The target is 4,4'-diaponeurosporenoate glycosyltransferase from Prochlorococcus marinus.

Target sequence: MVKSQKFSTISIIIPTLNEASHLPLLFADLNSLRSNSDLIIVDGGSTDLTISIAQIHRVNVIESLEKNRGYQLSLGASKARRDWLLFLHADSRLDPGWEKSVLKIIMNKKSKDFAWYFDFKIKNNNLEFRVLELAVALRSFFLQKPYGDQGLLIHKDLYYHSGGFSCLKIMEDLDLITRVTKTNEVKRIRENLYTDDKKWAKSNIIKRAVKNSKLRKKWRQGYNNDRLSEEYYS

Starting minibinder, 77 residues: MDLSGYSKEERKRIELMRIFAGMIKNLEEEFGVKFSKEQKKTILEIYLTKTADLDPDDPDFEKKAYEAAREVVEEFR

Computed backbone of the complex, before any changes:
């Protein structure tokens, strides 16, 4: 049976920094659109096998001069060759069939008037993660502010009309979506996007969620982005 | 990590890459070398070729992959 992959219609942009352990998994998940998509890694100076793994998968690799998440995302968008942009974190995982939902969205002409996000999931049976997933879902729905770990599918016209990613080391996702939602709504793709549970396992889930909430509050109050980035990565 | 939708060969290749990714820095330190990005690509390709016949259901799969990675780095240095 012929897959519905006619016409490459999407550029997939993945900022990377030392993601060698995650990329083989994500590339396997993305393979359903591989031959008809514009897949771009924007690397911030990896010292592990990140770049080598991307190269053996024949992925377009752009090496950023700056270790700056917003700059990496903006650079990737500027090199995108397709009308629709999909921004994903390197530690993301997707369920089979995700590509059909995305293709259905981009084929509908009205879809370009919205930014689109995946449902946040963590593959771990711990009940605390179910609570976190619900909290993220409620935040995304009611506040219209999905974060970067939920991906972002957006038409390039809306992306550039909103100014695109700023060169921020942290909160670049919140910054962009805040500008988008001044004039446009966000909608669910209705597909899961799984993030690596090992990041959450390094610390107490509640403690990490509280830290992230405090960082977002500080960012909204105008605190220096470099200091926020240092606090986030400490 | 859910790999149930992938063939046995796809799963093997993914796991071999992740094993090598997890060890390359320790091997560089052990042998006192630091490979360029291009050298790392070549080393990864040789390692994947050398490990292509390993059985992913072998209880010693990871051990054999480690030994192969070590041999490739030692020979390439």
């Amino acid at each position: 049976m012929v897959k519905s992959q006619k016409f490459s219609t999407i550029s997939i942009i993945i900022p990377t920094l030392n993601e060698a352990s995650h990329l083989p998994l994500l590339f396997a998940d993305l393979n359903s659109l591989r031959s008809n998509s514009d897949l771009i890694i924007v690397d911030g100076g990896s010292t592990d096998l990140t770049i080598s793994i991307a190269q053996i998968h024949r992925v377009n690799v752009i090496e950023s001069l700056e270790k700056n998440r917003g700059y990496q995302l903006s650079l990737g968008a500027s090199k995108a060759r397709r009308d629709w942009l999909l921004f994903l974190h390197a530690d993301s995982r997707l369920d089979p069939g995700w590509e059909k939902s995305v293709l259905k969205i981009i084929m509908n002409k009205k879809s370009k008037d919205f930014a689109w996000y995946f449902d946040f999931k963590i593959k771990n049976n711990n009940l605390e993660f179910r609570v976190l997933e619900l909290a993220v879902a409620l935040r995304s729905f009611f506040l219209q502010k999905p974060y970067g770990d939920q991906g972002l599918l957006i038409h390039k016209d809306l992306y550039y009309h909103s100014g695109g990613f700023s060169c921020l080391k942290i909160m670049e996702d919140l910054d962009l979506i805040t500008r988008v939602t001044k004039t446009n709504e966000v909608k669910r793709i209705r597909e899961n996007l799984y993030t690596d549970d090992k990041k959450w396992a390094k610390s107490n889930i509640i403690k990490r969620a509280v830290k992230n909430s405090k960082l977002r509050k500080k960012w909204r109050q105008g605190y220096n982005n470099d200091r926020l980035s240092e606090e986030y990565y400490s | 990590m859910d790999l149930s939708g992938y063939s046995k060969e796809e799963r093997k290749r993914i796991e071999l890459m992740r094993i090598f990714a997890g060890m390359i820095k320790n091997l560089e330190e052990e042998f006192g070398v630091k490979f360029s990005k291009e050298q790392k690509k070549t080393i990864l390709e040789i390692y994947l070729t050398k490990t292509a016949d390993l059985d992913p259901d072998d209880p010693d799969f990871e051990k054999k992959a480690y030994e192969a990675a070590r041999e490739v780095v030692e020979e390439f240095r």

All structures here are computed rather than measured, as is every gain, loss or tie in binding.

The first round changes lysine 37 to glutamine in the binder's second helix, and computed binding goes up. Lys37 forms a salt bridge with target Glu63 and a backbone hydrogen bond to target Ser52. Gln37 gives up both, stays against target Ile51, and gains a hydrogen bond to the backbone of target Ser46. A neutral amide reaching this target loop seems to be worth more than the charge pair. The Gln37 design becomes the running best.

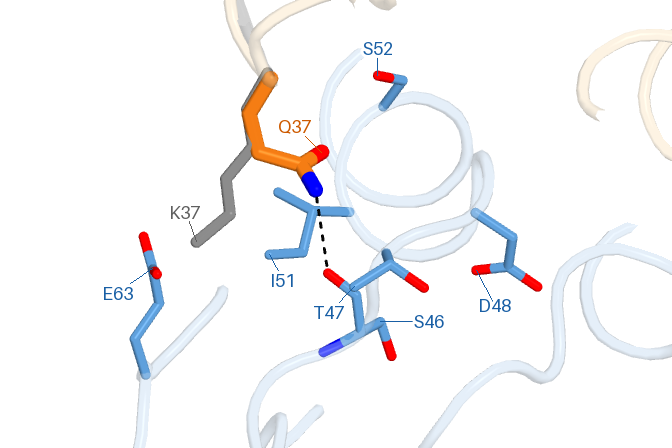
Lysine 37 (gray) to glutamine (orange), with target residues including Ser46, Ile51, Ser52 and Glu63 in blue. In every panel, a dashed line is a polar contact in that particular model; the discussion ignores those that don't recur across predictions.

Round two changes leucine 3 to glutamate in the binder's N-terminal loop and scores level with the running best. Leu3 rests against target Leu25, whereas Glu3 only grazes target Leu25 and Arg93. Hydrogen bonds from binder Asp2 and Tyr6 to target Arg93 and Ala28, respectively, also disappear, so these contacts appear to be dispensable. Leu3 stays.

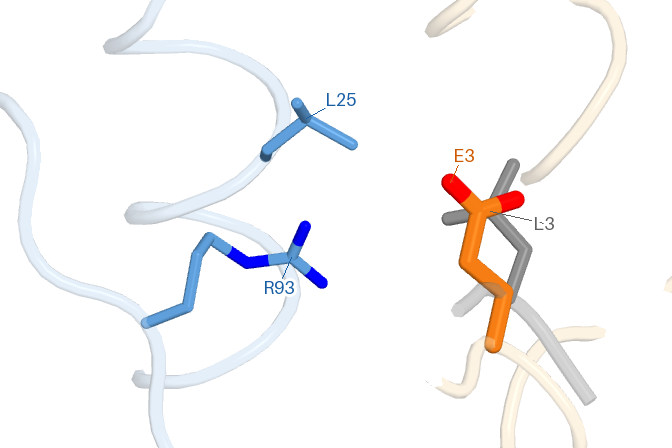
Leucine 3 to glutamate, beside target Leu25 and Arg93.

In the same loop, changing aspartate 2 to glutamine leaves predicted binding about the same. The backbone hydrogen bond to target Arg93 survives, while a salt bridge with target Lys123 becomes a simple packing contact. That charge pair probably adds little, and the change is not kept.

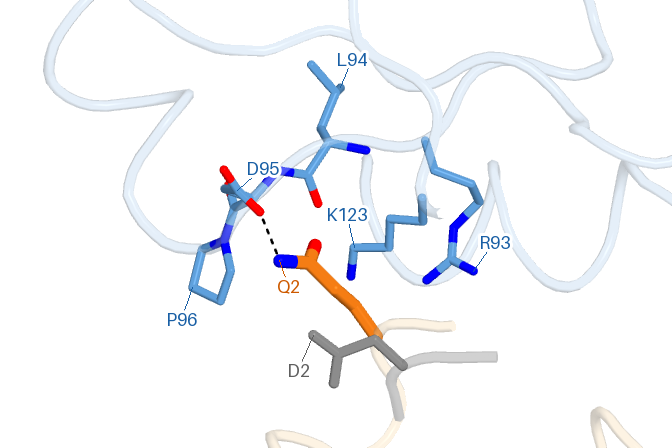
Aspartate 2 to glutamine, with target Arg93 through Pro96 and Lys123.

Round four changes arginine 18 to lysine in the binder's first helix. Computed binding goes down sharply. Arg18 hydrogen-bonds to the backbone of target Ser21 and lies against target Pro24 and Leu25, but Lys18 retains only the Leu25 contact. Since both are positive, the likely difference is arginine's longer reach and its broad guanidinium group, which can pack and donate hydrogen bonds at once. Arg18 is retained.

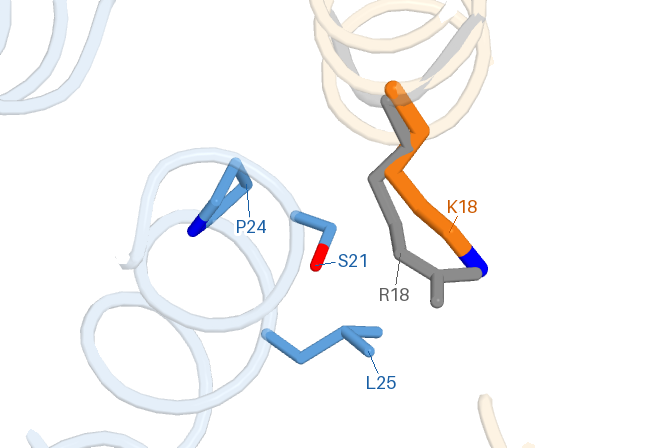
Arginine 18 to lysine, near target Ser21, Pro24 and Leu25.

Back in the binder's loop, leucine 3 to methionine makes no real difference to computed binding. Either side chain sits against target Leu25, so one hydrophobic residue apparently stands in for the other. The running best is unchanged.

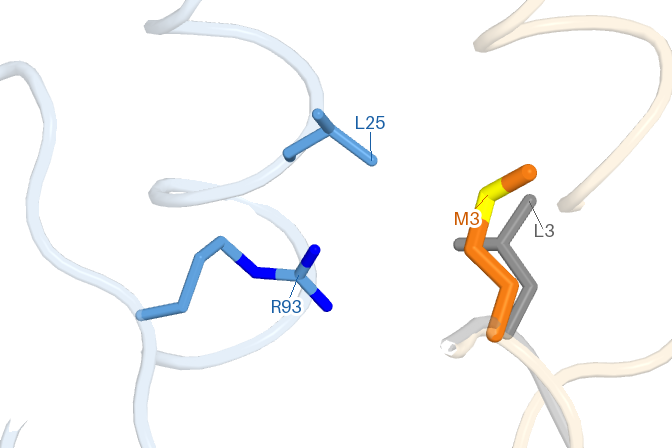
Leucine 3 to methionine, with target Leu25 and Arg93.

Next comes lysine 40 to proline in the second helix, which scores far below the running best. Lys40 lies along target Leu49 and hydrogen-bonds to the backbone of target Thr47. The variant cannot be placed reliably on the target, so its contacts are unknown. Proline cannot donate that hydrogen bond and tends to disrupt helices, and either effect could be responsible. Lys40 remains.

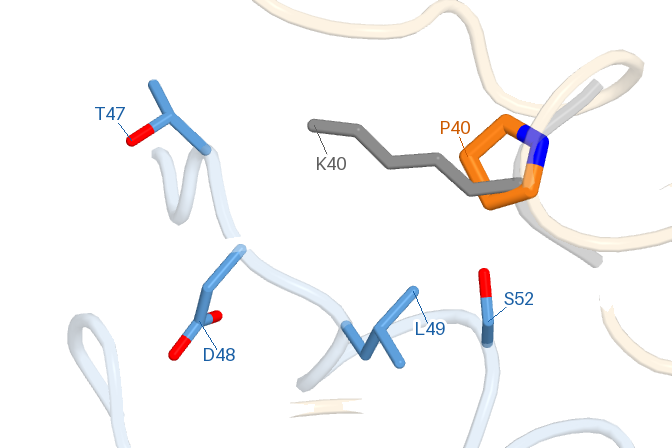
Lysine 40 to proline, overlaid on the earlier design's pose, with target Thr47, Asp48, Leu49 and Ser52.

Round seven changes glutamate 38 to aspartate, also in the second helix, and predicted binding holds steady. Neither residue makes a lasting contact with the target, which probably explains why shortening this acidic side chain is tolerated. The change is set aside.

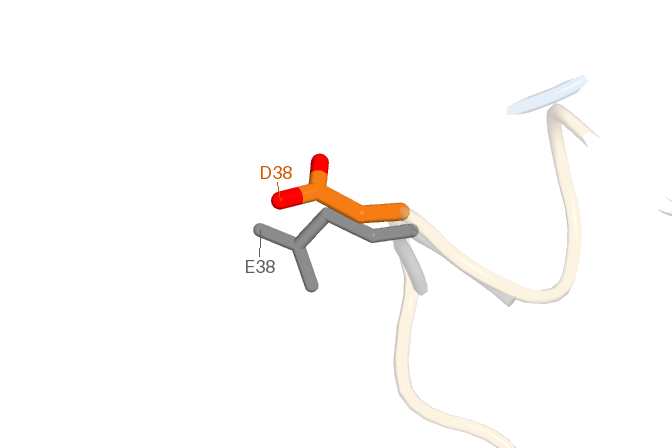
Glutamate 38 to aspartate, with no target residue near enough to show.

With glycine 5 to arginine in the N-terminal loop, predicted binding is stronger. Gly5 has no persistent contact with the target. Arg5 forms a salt bridge with target Asp29, hydrogen-bonds to the backbone of target Leu94, and lies across target Asp95 and Pro96. These additions appear to outweigh both the nearby positive charge of target Arg93 and the loss of the same two hydrogen bonds that disappear in round two. Arg5 joins Gln37 in the running best.

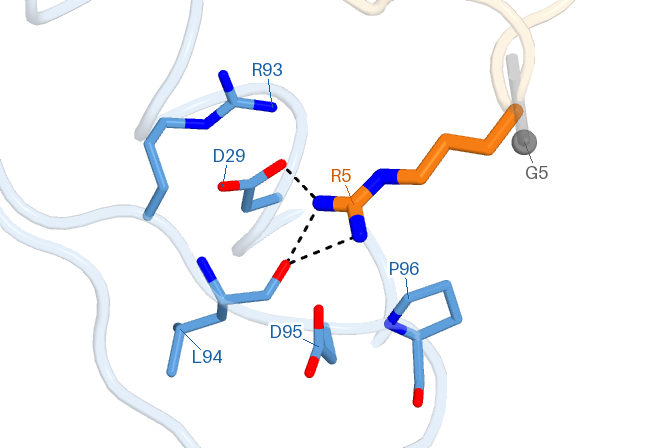
Glycine 5 to arginine, among target Asp29, Arg93, Leu94, Asp95 and Pro96.

Round nine changes glutamine 37 to glutamate, and predicted binding is much weaker. Glu37 still touches target Ile51 but loses the hydrogen bond to the backbone of target Ser46. Glutamate has nearly glutamine's shape, yet its carboxylate cannot donate to a backbone carbonyl. This points to the amide as the useful feature, although the added negative charge may also hurt. Gln37 stays.

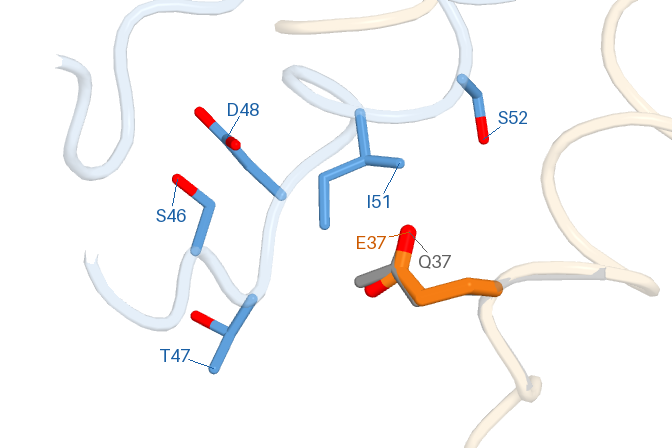
Glutamine 37 to glutamate, with target Ser46, Thr47, Asp48, Ile51 and Ser52.

Further along the second helix, glutamate 45 to phenylalanine sends computed binding far down. Glu45 only brushes target Ile56, and Phe45 finds no stable contact at all. The contacts do not explain so large a loss. One possibility is that an exposed aromatic ring suits the binder's surface poorly. Glu45 is kept.

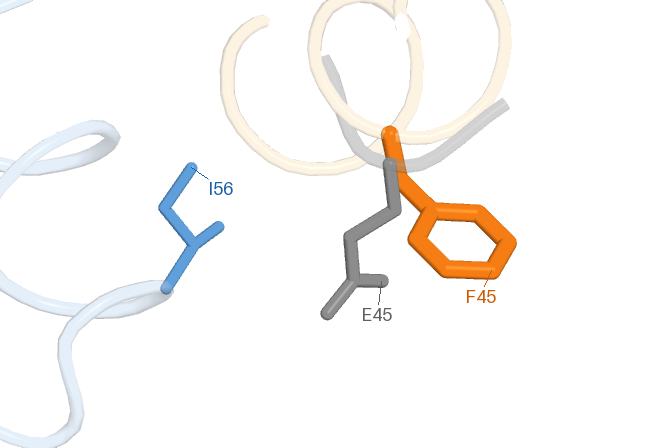
Glutamate 45 to phenylalanine, beside target Ile56.

Round eleven changes tyrosine 6 to isoleucine in the N-terminal loop, and the variant scores far below the running best. Tyr6 rests on target Ala28 and hydrogen-bonds to both the backbone and side chain of target Asp29. Ile6 makes neither bond and scarcely reaches Ala28. Binder Arg5 also loses its bond to target Leu94 and its proximity to target Arg93, and binder Ile14 comes off Ala28. The tyrosine may therefore help position other binder residues, and it stays.

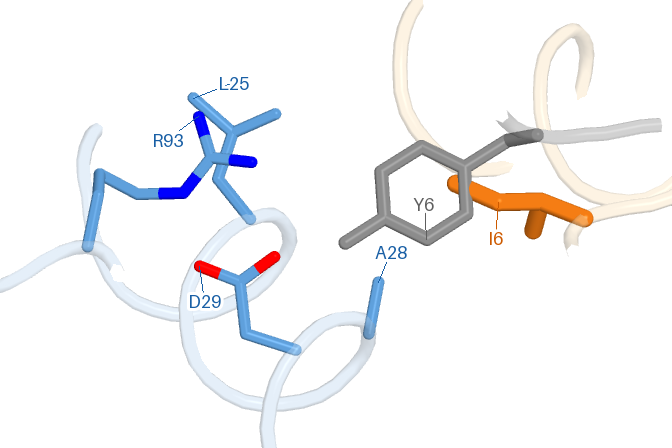
Tyrosine 6 to isoleucine, with target Leu25, Ala28, Asp29 and Arg93.

At the same position, tyrosine 6 to methionine makes predicted binding much weaker as well. Met6 does preserve packing against target Ala28, but both bonds to target Asp29 are gone, and binder Arg5 and Ile14 suffer the same losses as before. A new contact between binder Lys41 and target Ile56 does not compensate. Together, the two rounds suggest that hydrophobic contact alone cannot replace tyrosine's ring and hydroxyl. The running best keeps Tyr6.

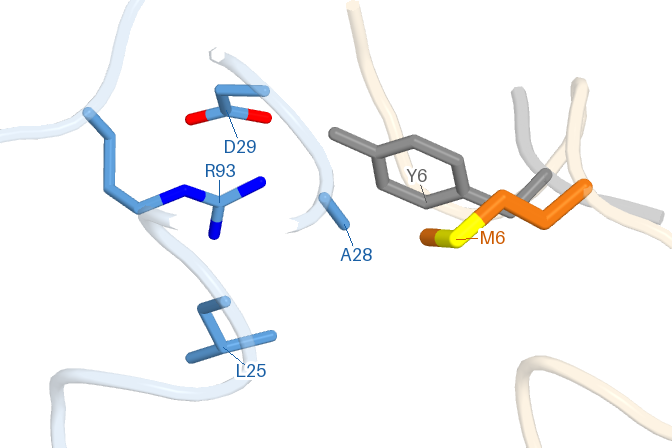
Tyrosine 6 to methionine, near target Leu25, Ala28, Asp29 and Arg93.

Round thirteen changes leucine 44 to isoleucine in the second helix. Computed binding goes down by a wide margin. Leu44 fits against target Ser52, Ile53 and Ile56, while Ile44 trades Ile53 for target Leu49. Elsewhere, binder Gln37 gains hydrogen bonds to Ser52 and binder Ile14 loses target Pro24. Moving the side chain's branch closer to the backbone may shift how both helices sit, a cost the extra bonds apparently fail to cover. Leu44 remains.

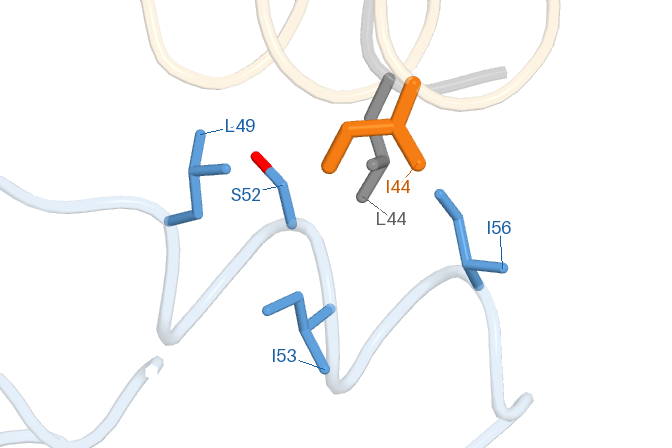
Leucine 44 to isoleucine, with target Leu49, Ser52, Ile53 and Ile56.

In the first helix, alanine 21 to glutamine scores far below the running best. Binder Ala21 touches target Ala20, and Gln21 reaches target Leu49 as well. However, binder Arg18 and Tyr6 lose their hydrogen bonds to the backbones of target Ser21 and Asp29, respectively, and binder Ile14 leaves target Ala28. The larger side chain plausibly wedges apart two closely fitted surfaces. Ala21 is retained.

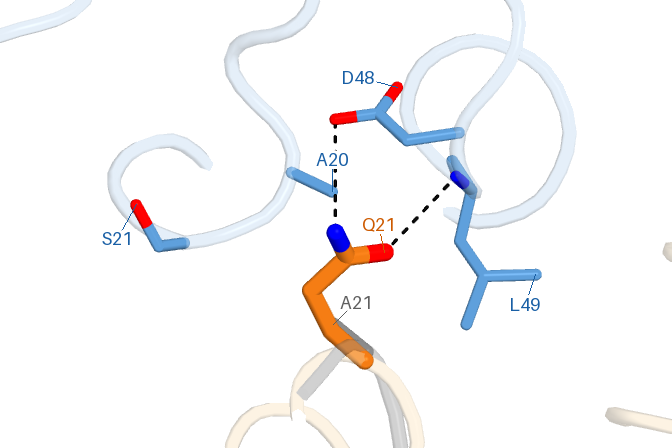
Alanine 21 to glutamine, among target Ala20, Ser21, Asp48 and Leu49.

Round fifteen changes glutamine 37 to methionine, and predicted binding is far weaker. No dependable model of the complex emerges, so any explanation is tentative. Methionine could in principle pack against target Ile51, but it cannot reproduce the amide's hydrogen bond to the backbone of target Ser46, a shortcoming it shares with glutamate. The change is dropped.

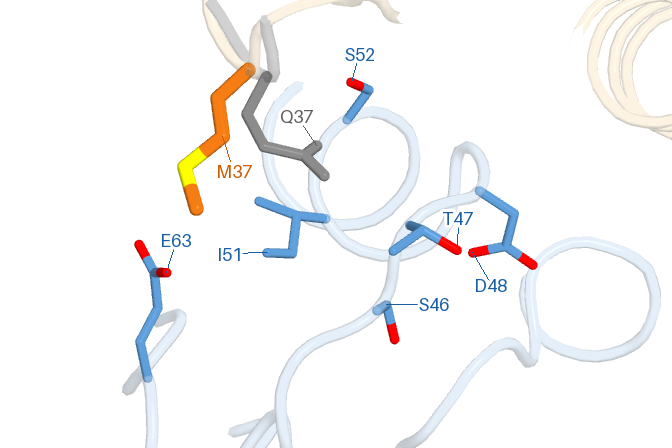
Glutamine 37 to methionine, overlaid on the earlier design's pose, with target residues including Ser46, Ile51, Ser52 and Glu63.

The best design overall carries two changes, glycine 5 to arginine and lysine 37 to glutamine. It scores far above the starting design, and its interface is predicted with confidence.

Final sequence: MDLSRYSKEERKRIELMRIFAGMIKNLEEEFGVKFSQEQKKTILEIYLTKTADLDPDDPDFEKKAYEAAREVVEEFR

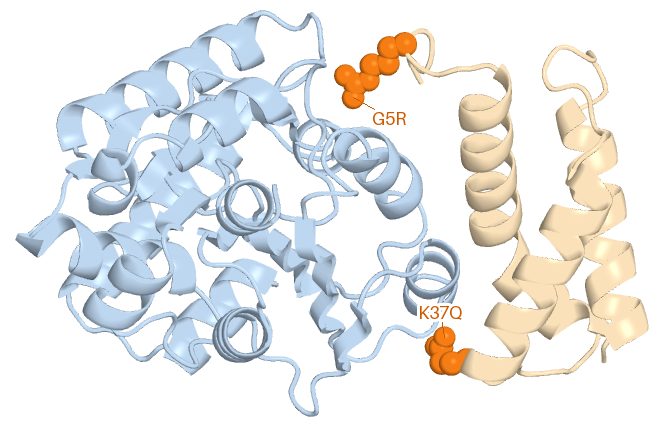
The whole final complex, with the target pale blue, the binder pale orange, and binder Arg5 and Gln37 as orange spheres.

The predictions favor a binder that hydrogen-bonds to the target's backbone while packing closely beside those bonds. In the N-terminal loop, that means Arg5 spanning target Asp29 and Leu94, and Tyr6 engaging target Ala28 and Asp29. In the helices, it means Arg18 reaching target Ser21, the neutral amide of Gln37 reaching target Ser46, and probably Lys40 reaching target Thr47, although only proline is tested there. Shape also appears to count, with a small residue favored at binder position 21 and leucine at 44 against target Ile53 and Ile56. Binder Ile14, Met17, Phe20 and Ile24 supply hydrophobic packing around target Pro24 and Leu49, but remain untested.

Binder positions 2, 3 and 38 tolerate the changes tried without benefiting from them. The predictions argue against glutamate or methionine at 37, aliphatic replacements for Tyr6, added bulk at 21, proline at 40 and phenylalanine at 45. Even conservative changes, such as lysine at 18 or isoleucine at 44, carry a large cost in computed binding.